Biochemist: The target is the protein component of bacterial ribonuclease P.

Target sequence: MTGPRGERPNRFATAERLRTDREFREVVRRGERLTTPHYTVYRDSPGGGKRQVGVSAGKRAGGAVARNRTKRLLREFYRLHKDAFPAGTRTAIVVRKPPEGAALSTVCAELLPAMRRRWGGNEVLHEQKHPGNAPCGHENSSSAS

Starting binder: YRLPEKERKRLFEMIDKAEREEAALAPESEELREMLETGEASKEELLEYKDIFLSLYDIFIDN

Here is the predicted structure of the unmutated complex.
Amino acid sequence: MTGPRGERPNRFATAERLRTDREFREVVRRGERLTTPHYTVYRDSPGGGKRQVGVSAGKRAGGAVARNRTKRLLREFYRLHKDAFPAGTRTAIVVRKPPEGAALSTVCAELLPAMRRRWGGNEVLHEQKHPGNAPCGHENSSSAS
Amino acid sequence: YRLPEKERKRLFEMIDKAEREEAALAPESEELREMLETGEASKEELLEYKDIFLSLYDIFIDN
């Protein structure tokens, strides 16, 4: 449980993973689908305060080396951008094809804008009435490219 | 757009199997079935949905 200082904020703890085929399957079945050129991302919101992320790549996605490299980059993306993965959500990322010459910057450039547009860093204000939860984030600072 | 008949027939068989064996794939299999049956999707759109379905099939059924 305790390393040199306990858990670091940019770690990907085992509890933060989708750990079974059933859990991954539930997110795919129930979640909203977001498609980008190389990935399919599913997200549902069972609540409960934790966040879980899983990555998967079937054999159609490429050879084992490419698949494992891409999965490693996706896990690093999660570690560095946990703000894009809200507490209470589960996210399943499927690699349909590893991008050629993939680097962390490549993964981030493809996924962050798409995820933020669909799910936002500041959740969609969805209200006819009073929402119990307030939107996170600001609406005034979108003029920077 | 219509895929070659051999591939089209194979995809229908996979869709049928997925619908019997894996409830998690139902949304994708239903979407792909409709695209195959109507032929109304563009080539790019059909190929994208085919890849989405096959990636899940590979993970959940054929792994």

Structural biologist: Every structure and outcome here reflects a model's prediction of the interface, not a laboratory measurement.

Biochemist: The first trial gives the binder glycine in place of Glu48, valine in place of Asp58 and asparagine in place of Phe60. What happens?

Structural biologist: It is a far poorer predicted binder. In the starting template, these third-helix residues all meet the target: Glu48 rests on Thr35, Asp58 hydrogen-bonds to the backbone of Lys59 and Arg60, and Phe60 lies against Phe24, Arg25 and Val28. The variant cannot be placed reliably, and no single swap can be blamed.

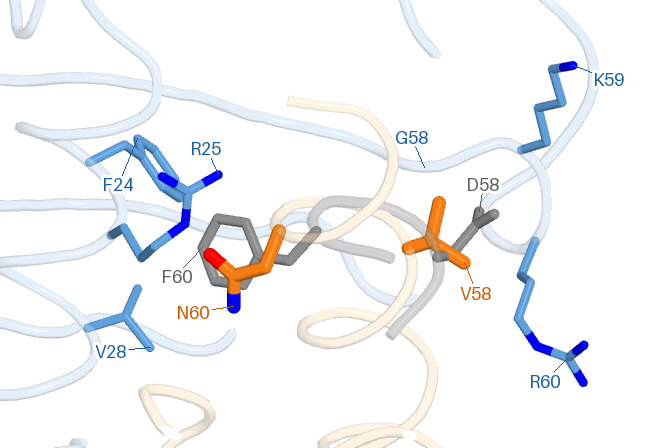
Valine in place of Asp58 and asparagine in place of Phe60, overlaid on the template's pose, with old side chains gray, new ones orange and target residues, including Phe24 and Arg60, blue. The close-ups each come from a single predicted structure, whose polar contacts are dashed; the text goes by what most predictions agree on, which may be fewer bonds.

Biochemist: What about proline in place of Leu54?

Structural biologist: That is predicted to be very damaging. Leu54 leans on target Arg60, whereas the variant has no dependable pose. Proline lacks a backbone amide hydrogen, so it probably disrupts the third helix.

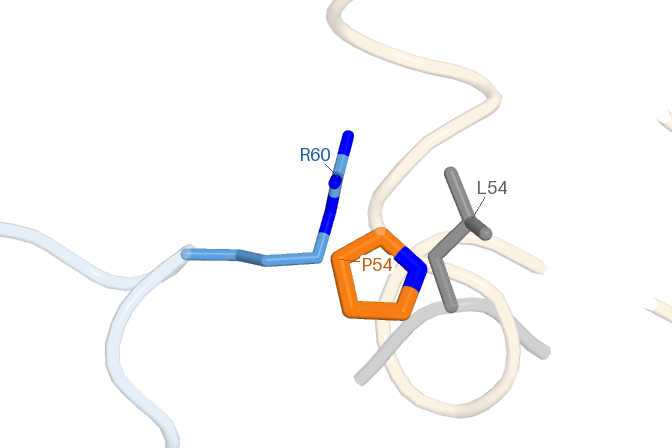
Proline in place of Leu54, overlaid on the template's pose beside target Arg60.

Biochemist: And glutamine in place of Pro27, in the second helix?

Structural biologist: This design is much more likely to bind, by the model, and becomes the template. Pro27 grazes target Arg29 and glutamine only brushes target Arg33, so contacts don't explain the gain. Removing proline may let the helix form more favorably.

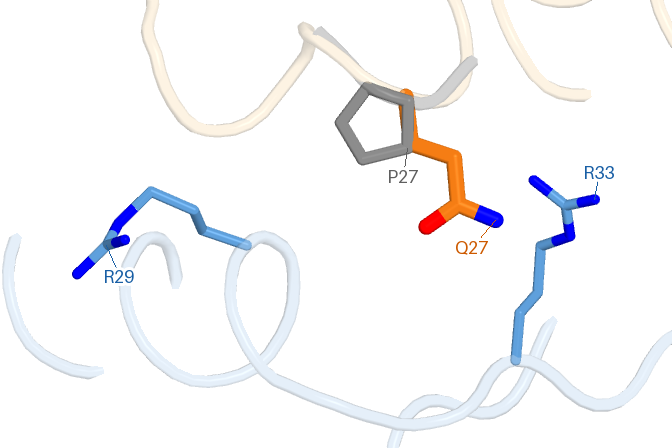
Glutamine in place of Pro27, with target Arg29 and Arg33.

Biochemist: How does phenylalanine in place of Leu56 fare?

Structural biologist: It is predicted to diminish binding sharply. Leu56, on the third helix, nestles against target Val28 and Tyr42, and with phenylalanine the binder's placement becomes uncertain. The rigid ring is also hydrophobic, but may not fit that space.

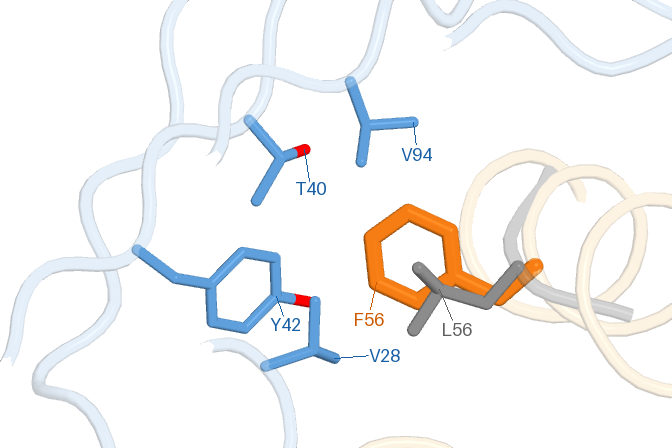
Phenylalanine in place of Leu56, among target Val28, Thr40, Tyr42 and Val94.

Biochemist: Suppose we have tryptophan in place of Ile52, glutamate in place of Leu54 and leucine in place of Asp58?

Structural biologist: Binding is far less likely, by the model, and no clear pose emerges. In the template, Ile52 meets target Arg96, Leu54 meets target Arg60, and Asp58 hydrogen-bonds to the latter's backbone. A leucine side chain cannot make that bond, though any of the swaps could contribute.

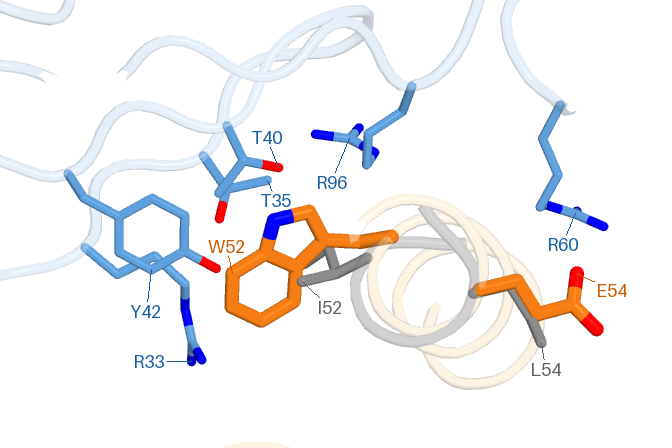
Tryptophan in place of Ile52 and glutamate in place of Leu54, overlaid on the template's pose near target Thr35, Arg60 and Arg96.

Biochemist: What does glutamate in place of Lys9 do?

Structural biologist: It makes a better predicted binder, which is the new template. Neither residue at this first-helix position keeps contact with the target, but binder Asp58 gains a salt bridge to target Arg60. A more negative binder may suit this arginine-rich surface.

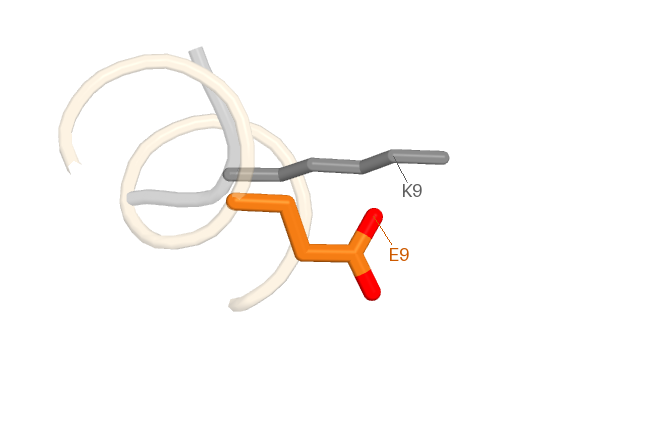
Glutamate in place of Lys9, with no target residue near enough to draw.

Biochemist: Take aspartate in place of Arg10, tyrosine in place of Ile52 and phenylalanine in place of Asp58.

Structural biologist: Together they are predicted to be highly damaging. Binder Arg10 sits near target Arg60, so aspartate might ease repulsion. But the trial also replaces the side chains that touch target Arg96 and bridge to Arg60, and without a trustworthy pose the effects can't be separated.

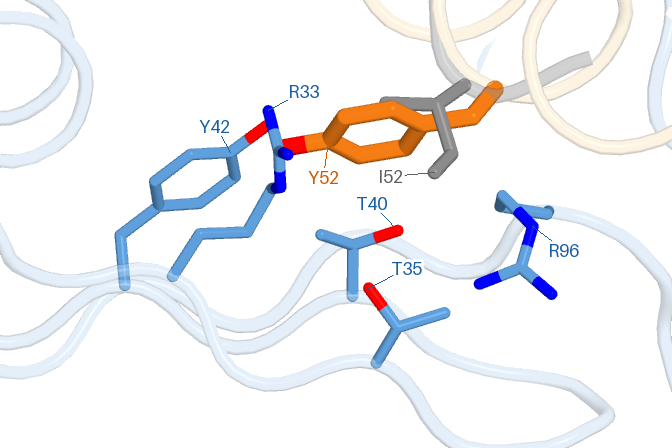
Tyrosine in place of Ile52, overlaid on the template's pose near target Thr35, Tyr42 and Arg96.

Biochemist: And leucine in place of Asp62, in the binder's tail?

Structural biologist: That is a poorer predicted binder. Asp62 skims target Lys59 and Arg60, while leucine makes no lasting contact. The salt bridge to Arg60 passes from binder Asp58 to Asp51, and Asp58 gains a hydrogen bond to Lys59's backbone. Losing negative charge beside this basic loop may be the cost.

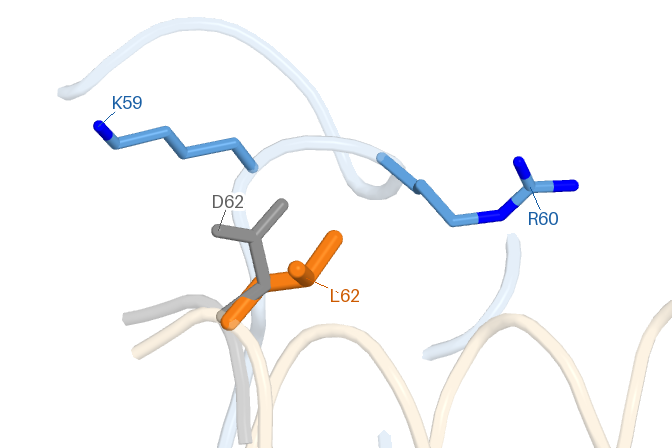
Leucine in place of Asp62, with target Lys59 and Arg60.

Biochemist: What of tryptophan in place of both Glu31 and Leu56, with asparagine in place of Asp62?

Structural biologist: The combination is predicted to diminish binding greatly. It removes Glu31's salt bridge to target Arg33, Leu56's fit against target Val28 and Tyr42, and the tail's acidic side chain. No convincing pose remains. Crowding at 56 would echo the phenylalanine result, but isn't isolated here.

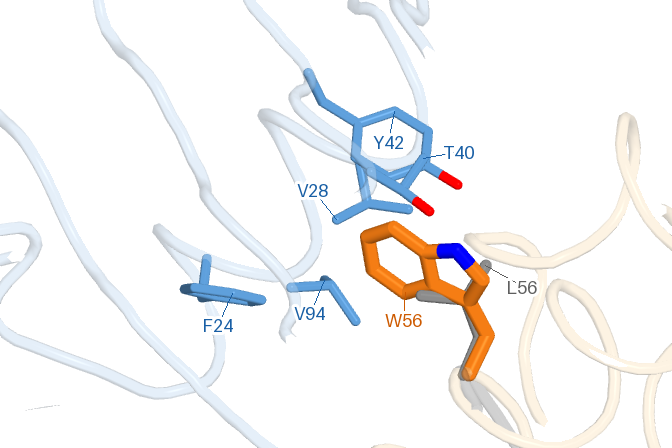
Tryptophan in place of Leu56, overlaid on the template's pose among target Phe24, Val28, Tyr42 and Val94.

Biochemist: How about tryptophan in place of both Asp51 and Asp62, plus tyrosine in place of Ile52?

Structural biologist: By the model, it is much less likely to bind. In the template, Asp51 and Asp62 lie at the edges of basic target loops, and Ile52 rests against target Arg96. The variant's position is unresolved, but trading acids for bulky rings plausibly suits those loops poorly.

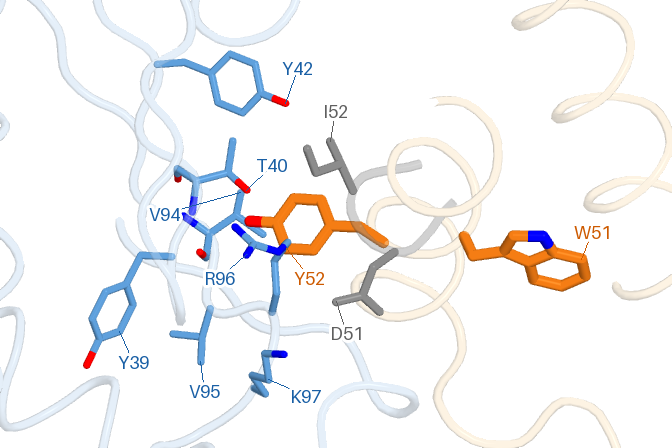
Tyrosine in place of Ile52 and tryptophan in place of Asp51, overlaid on the template's pose near target Tyr42, Arg96 and Lys97.

Biochemist: Next comes serine in place of Glu22, arginine in place of Gln27 and leucine in place of Glu48.

Structural biologist: These are predicted to boost binding, and all three enter the template. In the binder's loop, Ser22 hydrogen-bonds to target Arg25 where glutamate made a salt bridge. Leu48 keeps the contact with target Thr35. Arg27, despite lying near the target's positive Arg33, adds hydrogen bonds to the backbone of target Val28 and Gly31. Those bonds may help, but the credit belongs to the set.

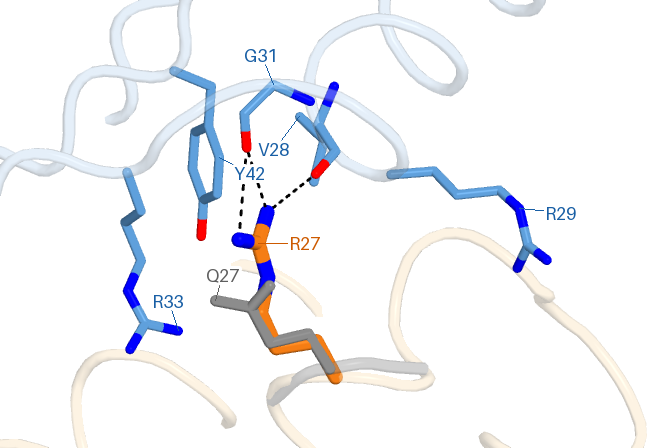
Arginine in place of Gln27, with target Val28, Gly31 and Arg33.

Biochemist: What follows from tyrosine in place of both Ala24 and Asp58, with leucine in place of Arg27?

Structural biologist: A much poorer predicted binder, with no settled placement. Small Ala24 sits against target Arg25, where tyrosine may crowd. The swaps also remove the side chains at 27 and 58 that hydrogen-bond to the target's backbone, so several causes are possible.

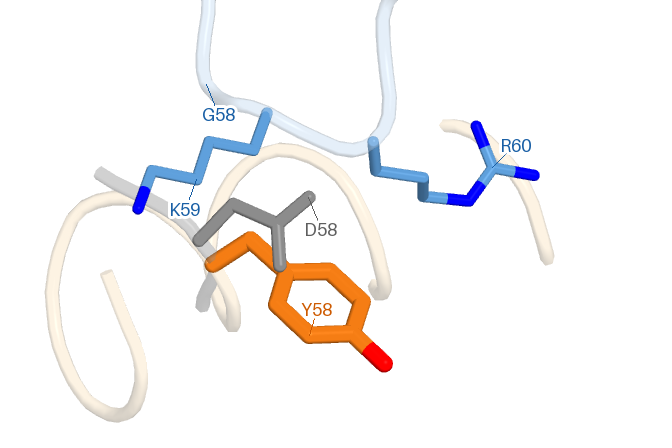
Tyrosine in place of Asp58, beside target Gly58, Lys59 and Arg60.

Biochemist: And phenylalanine in place of Leu48?

Structural biologist: It is predicted to be tolerated, with no real change, so the template keeps leucine. The ring still meets target Thr35 and also reaches Arg96, while binder Arg27 settles against target Arg33. More contact need not mean a better design.

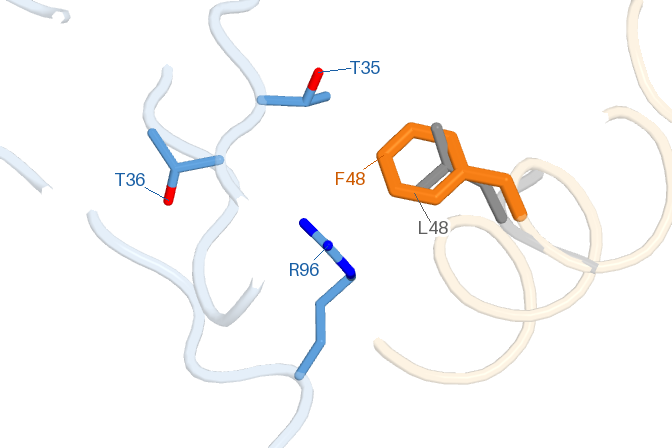
Phenylalanine in place of Leu48, with target Thr35, Thr36 and Arg96.

Biochemist: Consider lysine in place of Arg27, tryptophan in place of Glu31 and proline in place of Asp51.

Structural biologist: That trial is predicted to be severely damaging, and leaves the pose in doubt. Lysine may not reproduce Arg27's bonds to the target backbone, tryptophan cannot form Glu31's salt bridge to target Arg33, and proline could distort the third helix.

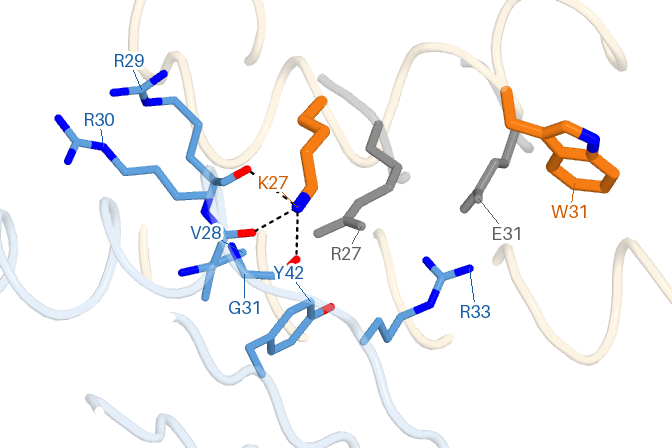
Lysine in place of Arg27 and tryptophan in place of Glu31, near target Val28, Gly31 and Arg33.

Biochemist: What about alanine in place of Leu56?

Structural biologist: The design is far less likely to bind, by the model. Leucine reaches target Val28 and Tyr42, but alanine holds no consistent contact. Since phenylalanine also fares badly, this spot seems to need a particular size and shape.

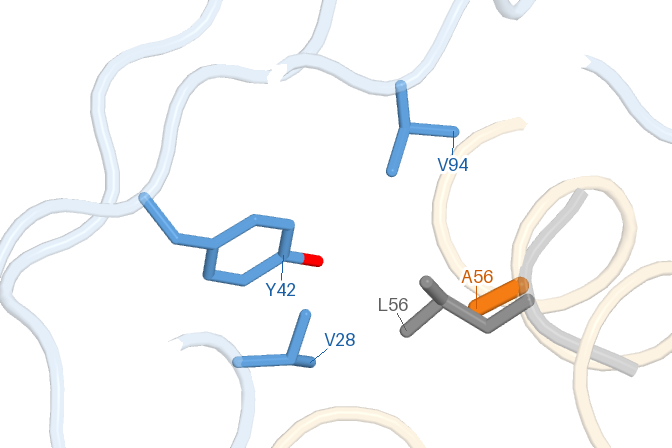
Alanine in place of Leu56, with target Val28, Tyr42 and Val94.

Biochemist: And proline in place of Ala23?

Structural biologist: It is about as likely to bind, by the model, and the template stands. Either residue only grazes target Arg29. Position 23 begins the second helix, where proline is generally easier to accommodate than mid-helix.

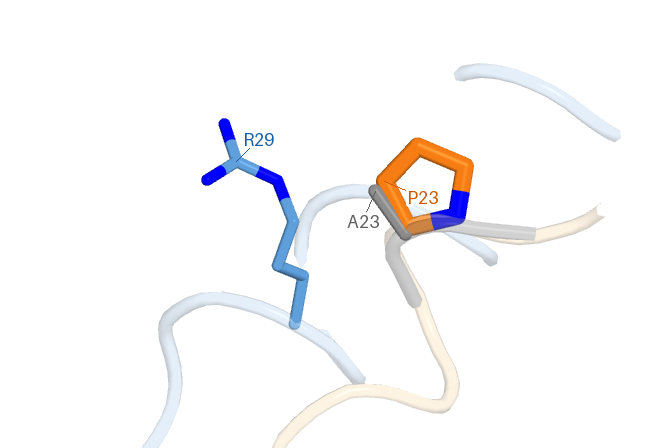
Proline in place of Ala23, beside target Arg29.

Biochemist: How does glutamine in place of Tyr49, on the third helix, compare?

Structural biologist: Predicted binding is essentially unchanged, so tyrosine stays. Glutamine turns a glancing contact with target Arg33 into a hydrogen bond. Binder Glu28 and Ile52 also close in on that arginine, and binder Arg27's charge no longer lies near it, all without net benefit.

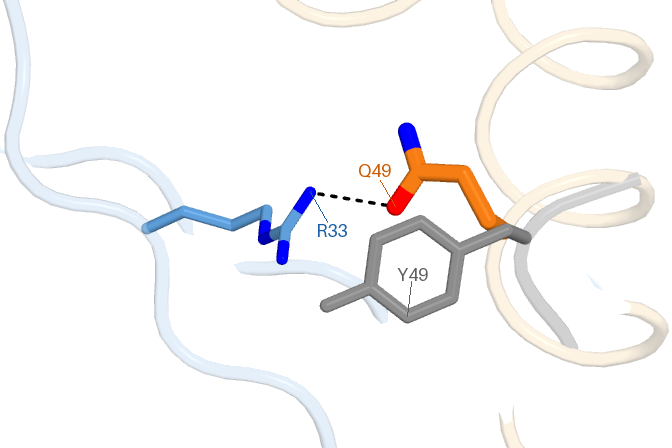
Glutamine in place of Tyr49, beside target Arg33.

Biochemist: What does phenylalanine in place of Asp58 do alone?

Structural biologist: It is predicted to be tolerated, without improving on the template. The ring lies against target Arg60, giving up aspartate's hydrogen bond and salt bridge. Binder Asp51 gains bridges to target Arg60 and Arg96, which may compensate. So the earlier combined losses can't simply be pinned on removing Asp58.

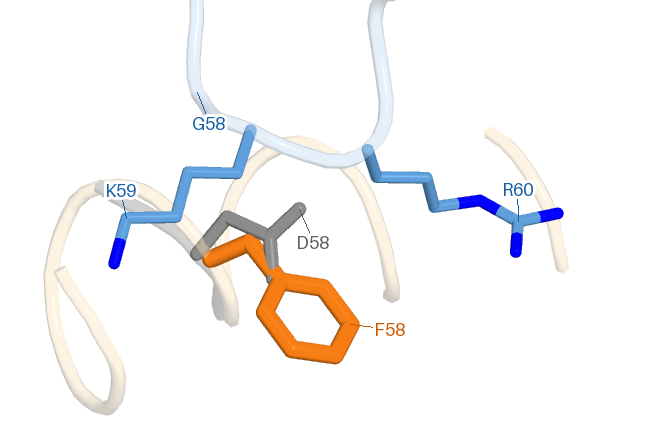
Phenylalanine in place of Asp58, with target Gly58, Lys59 and Arg60.

Biochemist: And glutamate in place of Phe60?

Structural biologist: That is predicted to diminish binding steeply. Phe60 covers target Phe24, Arg25 and Val28. Glutamate keeps only Arg25, forming a salt bridge, and approaches the like-charged target Asp21. The binder shifts, gaining contacts with target Arg29 and Arg33 but losing its Arg27 hydrogen bonds. New charge pairs apparently cannot replace the hydrophobic contact.

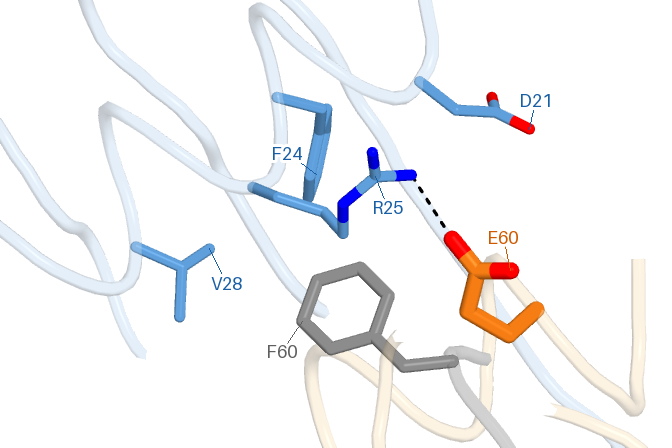
Glutamate in place of Phe60, with target Asp21, Phe24, Arg25 and Val28.

Biochemist: Which design is best overall?

Structural biologist: The template carrying Glu9, Ser22, Arg27 and Leu48. It is a far better predicted binder than the start, with a confidently modelled interface.

Final binder: YRLPEKERERLFEMIDKAERESAALARESEELREMLETGEASKEELLLYKDIFLSLYDIFIDN

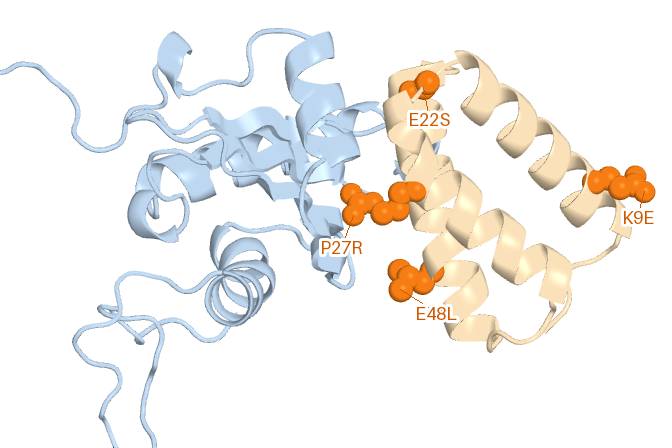
The final complex, with the target pale blue, the binder pale orange and side chains that differ from the start as orange spheres.

Biochemist: So what does this target want from a binder?

Structural biologist: The predictions favor a well-fitted hydrophobic center: leucine at binder position 56 against target Val28 and Tyr42, and phenylalanine at 60 against target Phe24, Arg25 and Val28. Binder Ile59 adjoins them on target Ser56 and Val94, though it is never varied.

Around that center, they favor acids facing a basic surface. Binder Glu28 and Glu31 pair with target Arg33, and binder Asp58 with target Arg60, although phenylalanine also serves at 58. Acids at 9 and 62 seem to help with little direct contact. At 27, glutamine is much preferred to proline, and arginine reaching the target backbone does better still in company with Ser22 and Leu48.

The predictions argue against proline at 27 or 54, a much smaller or bulkier residue at 56, glutamate at 60, and trading the acid at 62 for leucine.